# Side chains at the interface: a nanobody and a bacterial ferredoxin

Our target was the ferredoxin subunit of the naphthalene 1,2-dioxygenase system, a small bacterial electron carrier.

Target sequence: MDWIKVASAQELSNDEAKTVNVAGRGIALYRIDDEFFATDGMCTHATALLSEGYVEDGCVECPLHQGRFDIRTGKAMCAPVTVDLRIHPVKREGDDIYVLSPASE

The site took in strand residues Thr19, Val20, Asn21, Arg25 and Gly26, along with loops carrying Met42, Ala46, Thr47, Leu49, Glu52 and the stretch from Pro63 to Gln66. The binder was a nanobody of 119 residues, numbered here sequentially rather than by an antibody scheme.

Starting sequence: EVQLVESGGGLVQAGGSLRLSCAASGFTVSDYWVGWYRQAPGKQRVVVASIFPGGGTAYANSVKGRFTISRDNAKNTVYLQMNSLKPEDTAVYYCARAEARGGFLDRSWGQGTQVTVSS

Structure prediction before any mutation:
Amino acid sequence: MDWIKVASAQELSNDEAKTVNVAGRGIALYRIDDEFFATDGMCTHATALLSEGYVEDGCVECPLHQGRFDIRTGKAMCAPVTVDLRIHPVKREGDDIYVLSPASE
Amino acid sequence: EVQLVESGGGLVQAGGSLRLSCAASGFTVSDYWVGWYRQAPGKQRVVVASIFPGGGTAYANSVKGRFTISRDNAKNTVYLQMNSLKPEDTAVYYCARAEARGGFLDRSWGQGTQVTVSS
């Protein structure tokens, strides 16, 4: 497993998200209360990027069906979503934001 | 070669209706997720509706109840019926074929069609 630099801290304001590349995988990176979090990049219910959804109150809403996930835990919070997102470890070193690449499979 | 050609845009009064068409070639529309997106001036391109291979549909909250996505497989065409139009719906509307790839979303875009809703 390797830490991959995916962004600088100034690339995101609070309650913003972007899709970042983690060893060829699309991951959603979020900034909430000056902390950074990462989940799988795709909504589990529909073909939609969570980074194109709406971030509010520590949750992300999919742009296509109003399903919501808790960003810190990945938990599916309401219908129509029922399958949790995978979360990914994040660290910050100065202005550099890293996401831990999963083990090779 | 994948091509999507949007048509049906124009100028319409608030409360009016338009029907957009997306004529596709190079792929079968019923085999892919096909979506309508819009881009208002100075804004990001955002999804408004999608139709899935099995015929299921999904809508952004801002258009739910007013817009309907549909598909005519014989014509290989996807439609967006837009009712109760508001000035906030003014944008360039794009049709796209979408494929999920490892957490990324690959989209093949059309050229877009302008919709302008006057007050």

All the structures and binding outcomes here were computed rather than measured.

In the starting model, the binder's Trp33, in CDR1, touched target Thr47. Framework Val47 and CDR2 residues Ser50, Ala58 and Tyr59 gathered around target Leu64, while CDR3 reached the target's strands, Leu49 and Glu52. Each mutant was compared with its parent, the best design up to that point.

## S50I and Y59M

Following S50I and Y59M, the binder was predicted to bind far less tightly. In the parent's CDR2, Ser50 rested against target Leu64, and Tyr59 formed a backbone-to-backbone hydrogen bond with the same residue. The mutant had no reliable placement. A branched isoleucine may have crowded Leu64, but the two changes could not be separated.

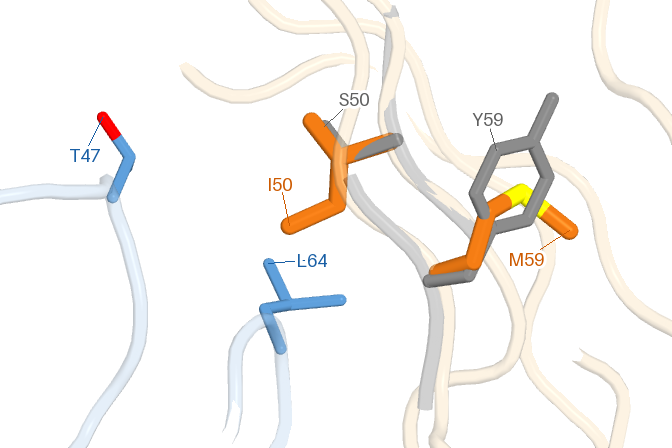
Y59M and S50I are laid onto the parent's pose near target Thr47 and Leu64, with old side chains gray, new ones orange and target residues blue. The close-ups each come from a single predicted structure, whose polar contacts are dashed; the discussion ignores those that don't recur across predictions.

## S50M and F104Q

Consider S50M with F104Q: predicted affinity fell sharply. Ser50 had touched target Leu64, while Phe104, in CDR3, had lain across target Thr19, Asn21, Arg25 and Gly26. No convincing complex emerged. Flexible, polar glutamine was probably a poor substitute for a flat ring on those strands, although the longer side chain at position 50 may also have contributed.

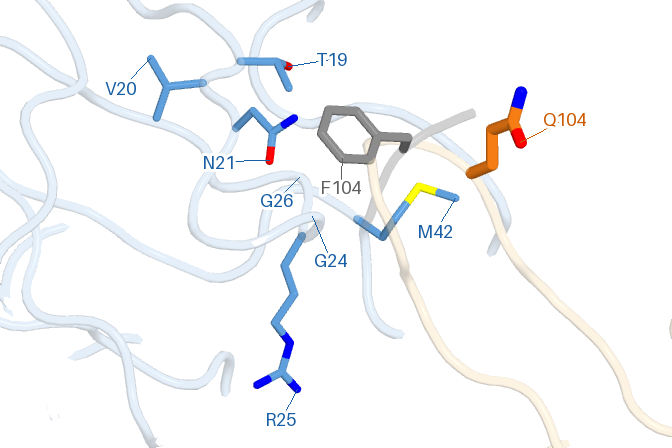
F104Q is shown with target Thr19, Asn21, Arg25, Gly26 and Met42.

## F52D and A100P

The prediction placed F52D with A100P below the parent. Phe52, in CDR2, had no consistent partner, and Ala100, in CDR3, only grazed target Met42 and Thr47. The mutant's position on the target was uncertain, and those sparse contacts did not explain the loss.

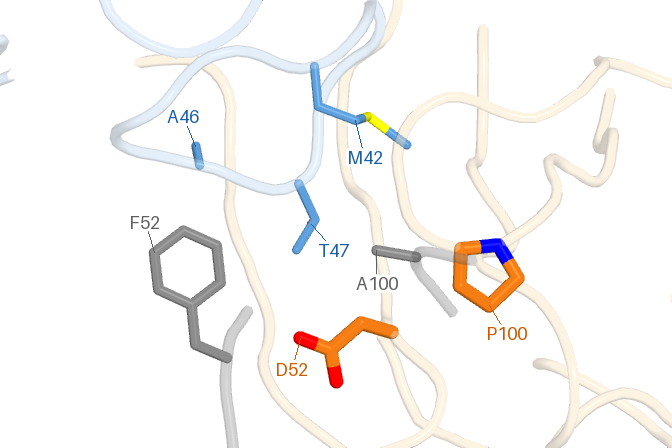
A100P and F52D are shown with target Met42, Ala46 and Thr47.

## F104L and R107K

Next came F104L with R107K, modelled as a far looser binder. In the parent's CDR3, Phe104 covered the target's strands and Arg107 formed a salt bridge with target Glu52. Leucine kept the hydrophobic character and lysine the charge, yet no dependable pose resulted. That suggested shape or reach mattered at one or both positions.

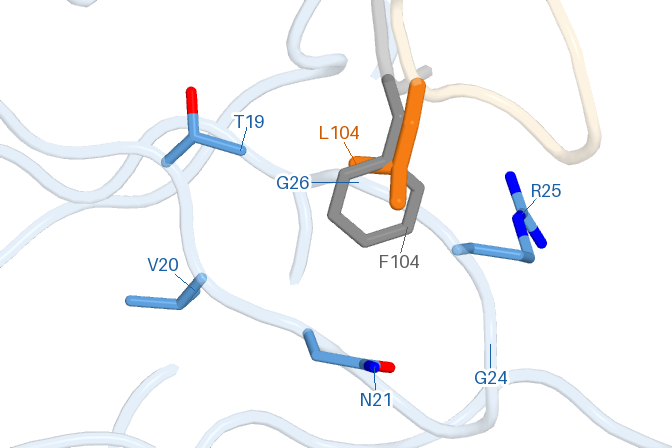
F104L is laid onto the parent's pose beside target Thr19, Asn21, Arg25 and Gly26.

## A98I and F104W

For A98I with F104W, the model returned severely impaired binding. Ala98, in CDR3, had made no lasting contact, whereas Phe104 had lain on the target's strands. Both changes added bulk, and the mutant could not be placed reliably. Tryptophan may have been too large, or isoleucine may have disturbed the base of the loop.

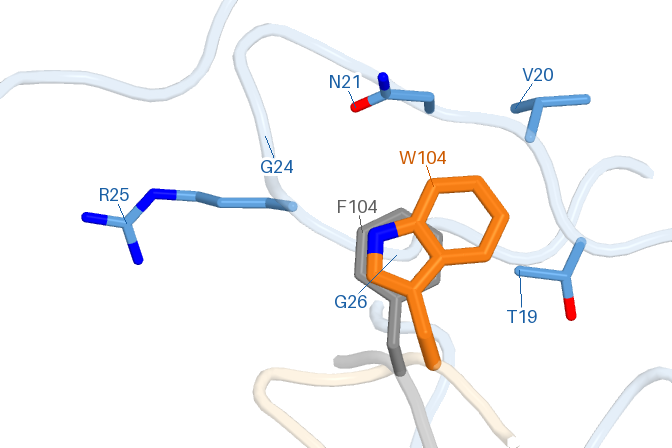
F104W is shown with target Thr19, Asn21, Arg25 and Gly26.

## A98L

With A98L alone, the binder was expected to bind far less tightly. Ala98 had no regular target contact to lose, and the mutant gave no trustworthy pose, so contacts offered no explanation. Perhaps this parent had no room for a larger side chain there.

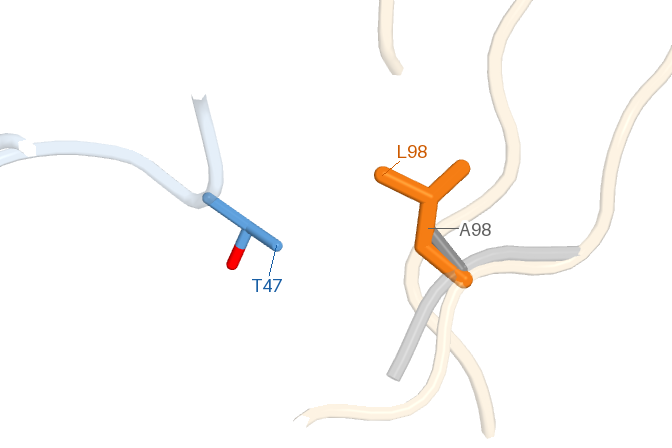
A98L is laid onto the parent's pose near target Thr47.

## G103H

Take G103H, which greatly lowered predicted affinity. Gly103, in CDR3, had brushed target Thr19, Gly26, Gly41, Met42 and Leu49, and with histidine no clear binding arrangement remained. Glycine fits tight spaces and allows unusual backbone angles, and the loop may have needed either property.

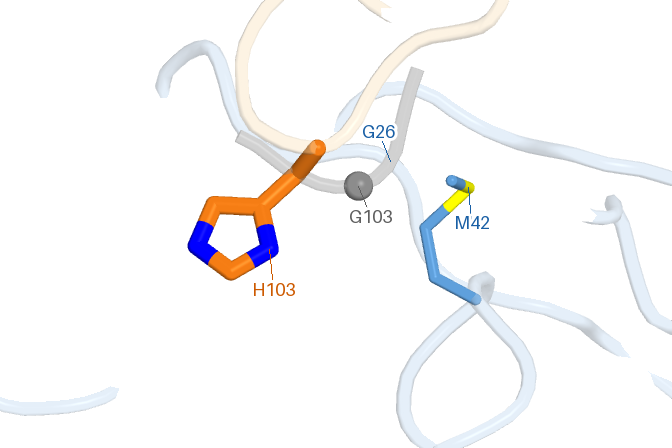
G103H is shown with target Gly26 and Met42.

## W33D

The calculation put W33D far above the parent. Trp33, in CDR1, had pressed against target Thr47 and hydrogen-bonded to it, and Asp33 did both as well. The gain therefore seemed to lie in the quality of the fit. A compact carboxylate is a good acceptor for a threonine hydroxyl, and removing the large indole may have relieved crowding. This mutant became the parent.

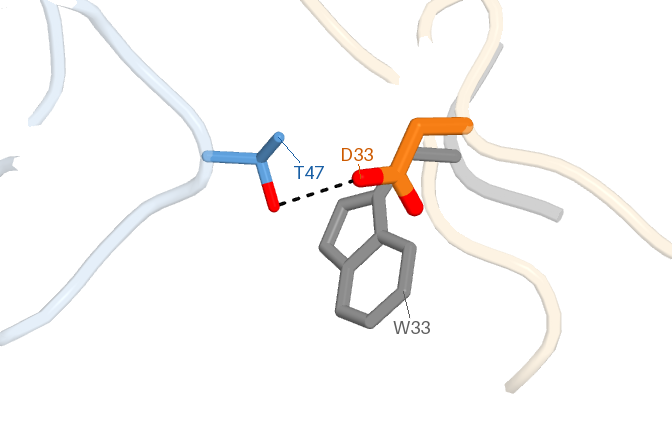
W33D is shown with target Thr47.

## Y59D and G103P

Y59D with G103P gave a far looser binder in the prediction. In this parent, Tyr59 made a backbone hydrogen bond to target Gln66, and Gly103 still skimmed the surface around target Gly26 and Met42. The mutant had no credible pose. Proline's constrained backbone may have distorted CDR3, though the new charge in CDR2 could have shared the blame.

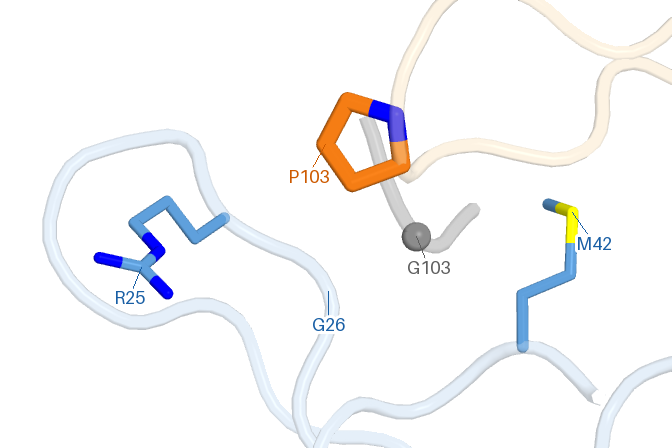
G103P is shown with target Arg25, Gly26 and Met42.

## A98L and A100P

For A98L with A100P, the model reported improved binding. Ala98 had lacked a stable contact, and Ala100 had only grazed target Met42 and Thr47. Now Leu98 and Pro100 both sat against Thr47, plausibly adding nonpolar packing around the partner of the binder's Asp33. Both changes were carried forward.

Recall that each had appeared in a mutant predicted to bind worse, when position 33 was still tryptophan. The smaller aspartate may have made room for them, or the two may have needed each other.

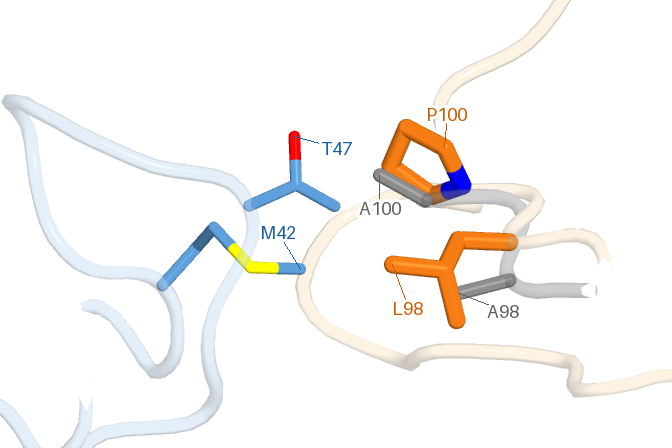
A100P and A98L are shown with target Met42 and Thr47.

## F52D and G54D

Following F52D and G54D, the binder was predicted to bind more tightly. By now Phe52 leaned on target Ala46, while Gly54 had no regular partner. Neither new aspartate held a contact, so direct interactions did not explain the gain. Added negative charge on CDR2 might have acted at longer range or altered the loop's shape. The pair joined the parent.

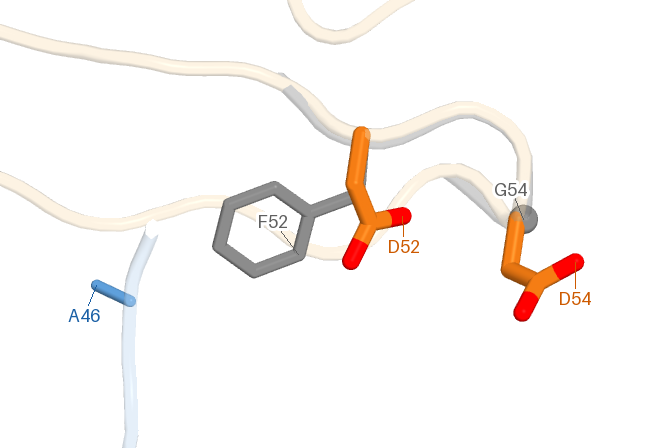
F52D and G54D are shown with target Ala46.

## Y59T and F104L

Consider Y59T with F104L: computed affinity dropped steeply. The parent's Tyr59 had a backbone hydrogen bond with target Leu64, and Phe104 covered the target's strands. As with the earlier F104L mutant, no reliable complex formed in the model. That cast suspicion on losing the ring, although F104L was never tested alone.

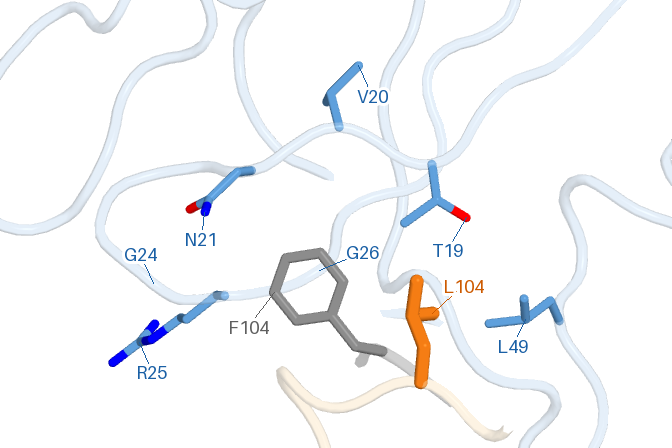
F104L is laid onto the parent's pose near target Thr19, Asn21, Arg25, Gly26 and Leu49.

## Y59M and L105V

Y59M with L105V ranked far below the parent in predicted binding. Met59 kept the backbone hydrogen bond with target Leu64. In CDR3, Val105 touched target Met42 and Leu49, as Leu105 had, and also Thr47. The contacts thus left the loss unexplained. Shorter valine may have filled the hydrophobic patch less well, or the tyrosine ring may have supported CDR2.

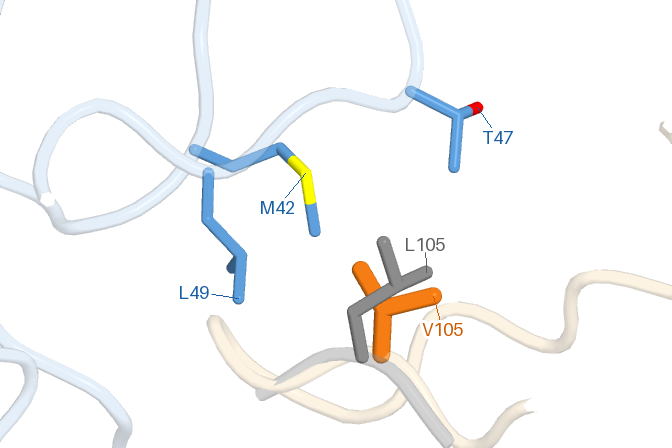
L105V is shown with target Met42, Thr47 and Leu49.

## G102I and L105H

The mutant carrying G102I and L105H was modelled as a much looser binder. Gly102, in CDR3, had shared a backbone hydrogen bond with target Gly26, and Leu105 had nestled against target Met42 and Leu49. The new pose was unresolved. Polar histidine probably suited that greasy patch poorly, and branched isoleucine may have strained the loop.

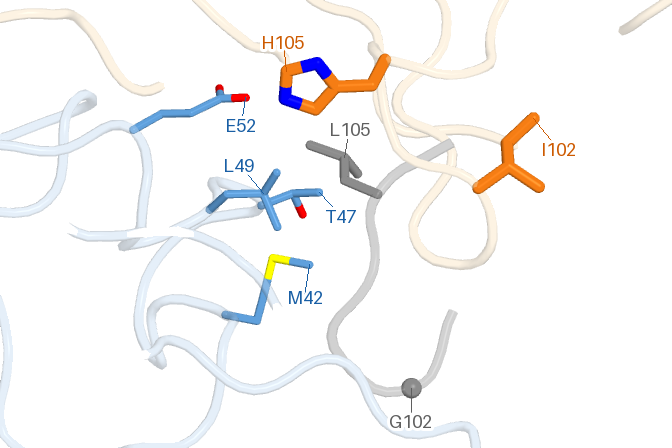
G102I and L105H are laid onto the parent's pose near target Met42, Thr47, Leu49 and Glu52.

## V34I and R107T

For V34I with R107T, the model gave greatly impaired binding. Position 34, in CDR1, made no lasting target contact as either residue. Arg107 had paired with target Glu52, whereas short, neutral Thr107 found no partner. The lost salt bridge was the likelier cause, though an effect of Ile34 within the nanobody remained possible.

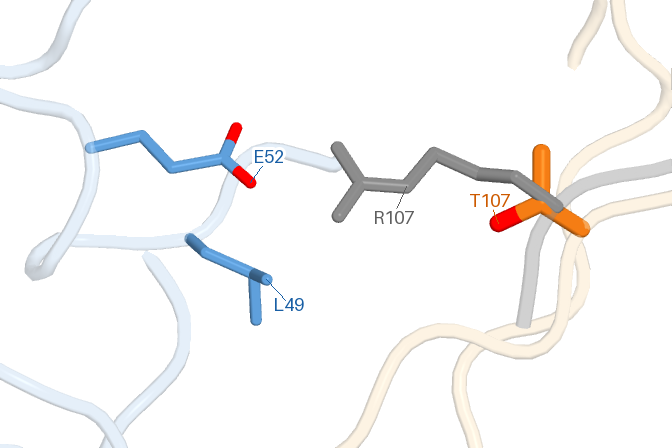
R107T is shown with target Leu49 and Glu52.

## F104D and L105W

After F104D and L105W, the binder was expected to hold the target far less tightly. Phe104 had covered the target's strands and Leu105 had met target Met42 and Leu49, but the mutant could not be positioned with confidence. A small charged group replaced one packing residue and a bulky ring the other, and either could have spoiled the fit.

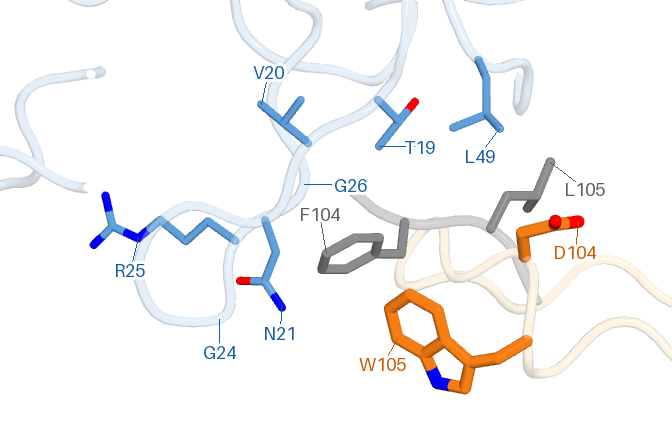
L105W and F104D are laid onto the parent's pose near target Thr19, Asn21, Arg25, Gly26 and Leu49.

## G102Y and R107K

Now take G102Y with R107K, which lowered predicted affinity. Tyr102 kept the backbone hydrogen bond with target Gly26, and Lys107 kept the salt bridge with target Glu52. Elsewhere, however, the binder's Leu98 lost contact with target Thr47. CDR3 may have shifted to accommodate the changes, preserving its polar links at the cost of packing.

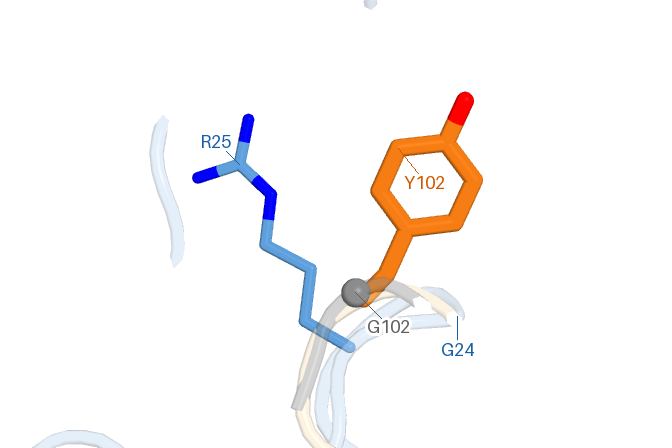
G102Y is shown with target Gly24 and Arg25.

## G102Q and F104D

The prediction set G102Q with F104D far beneath the parent. Gly102 and Phe104 had both engaged the target's strands, one by its backbone and the other by its ring, and the mutant had no well-defined pose. Since even tyrosine at position 102 had preserved the backbone bond, replacing Phe104 seemed the more probable cause.

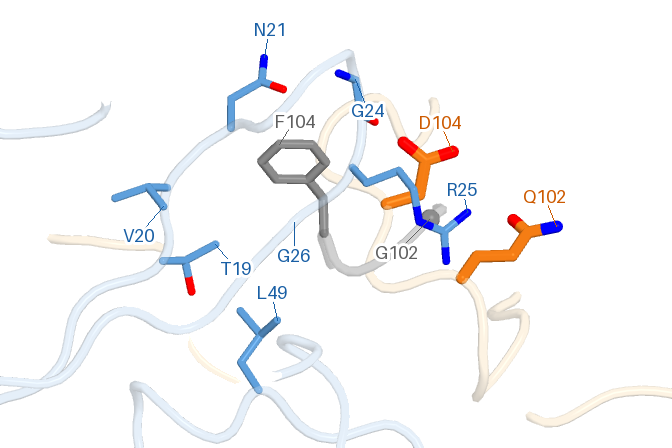
F104D and G102Q are shown with target Thr19, Asn21, Arg25, Gly26 and Leu49.

## P100W

For P100W, the model showed strongly impaired binding. Pro100 had sat against target Thr47. Trp100 lay instead on target Met42 and Leu49, and the binder's Leu105 lost its contact with Met42. The large ring apparently competed for a patch already occupied, while the loop gave up proline's rigidity.

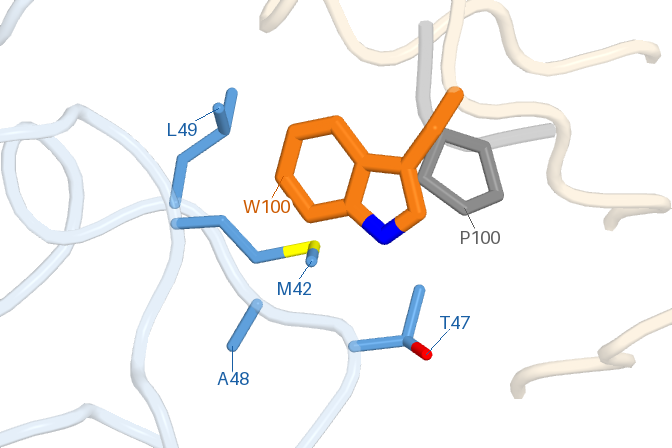
P100W is shown with target Met42, Thr47, Ala48 and Leu49.

## W33D, F52D, G54D, A98L and A100P together

The best design of the series carried these five changes. It was predicted to bind far better than the start, with a confidently modelled interface.

Final sequence: EVQLVESGGGLVQAGGSLRLSCAASGFTVSDYDVGWYRQAPGKQRVVVASIDPDGGTAYANSVKGRFTISRDNAKNTVYLQMNSLKPEDTAVYYCARLEPRGGFLDRSWGQGTQVTVSS

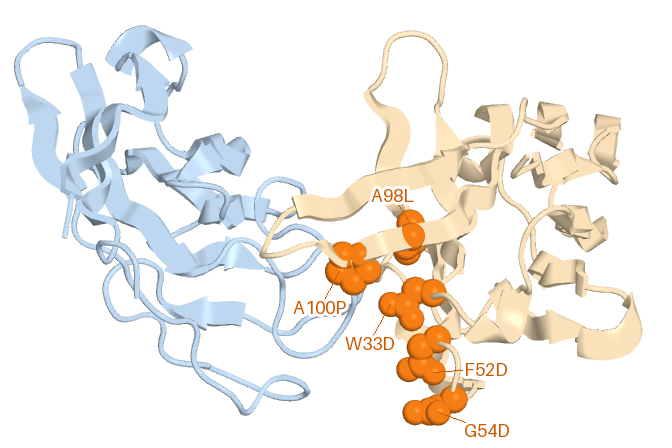
The whole final complex is shown with the target pale blue, the binder pale orange and side chains that differ from the start as orange spheres.

So what did this target want? Around its Thr47, the predictions favored a small hydrogen-bond acceptor, the binder's Asp33, with nonpolar packing from Leu98 and Pro100. That pair helped together in a parent that already had Asp33. Aspartates at binder positions 52 and 54 were also favored as a pair, without lasting contacts of their own.

Along CDR3, the predictions favored glycines at 102 and 103, phenylalanine at 104 across the target's strands, leucine at 105 on target Met42 and Leu49, and a long positive side chain, arginine, at 107 opposite target Glu52. The binder's Val47, Ala58 and Tyr59 backbone held target Leu64, while framework Asn61 hydrogen-bonded to target Gln66.

The clearest things to avoid, each predicted to be poorer in a single-change comparison, were tryptophan at binder position 33 or 100, histidine at 103, and Leu98 alone alongside Trp33. Paired changes also argued, less directly, against enlarging Ser50 or replacing Tyr59, Gly102, Phe104, Leu105 or Arg107.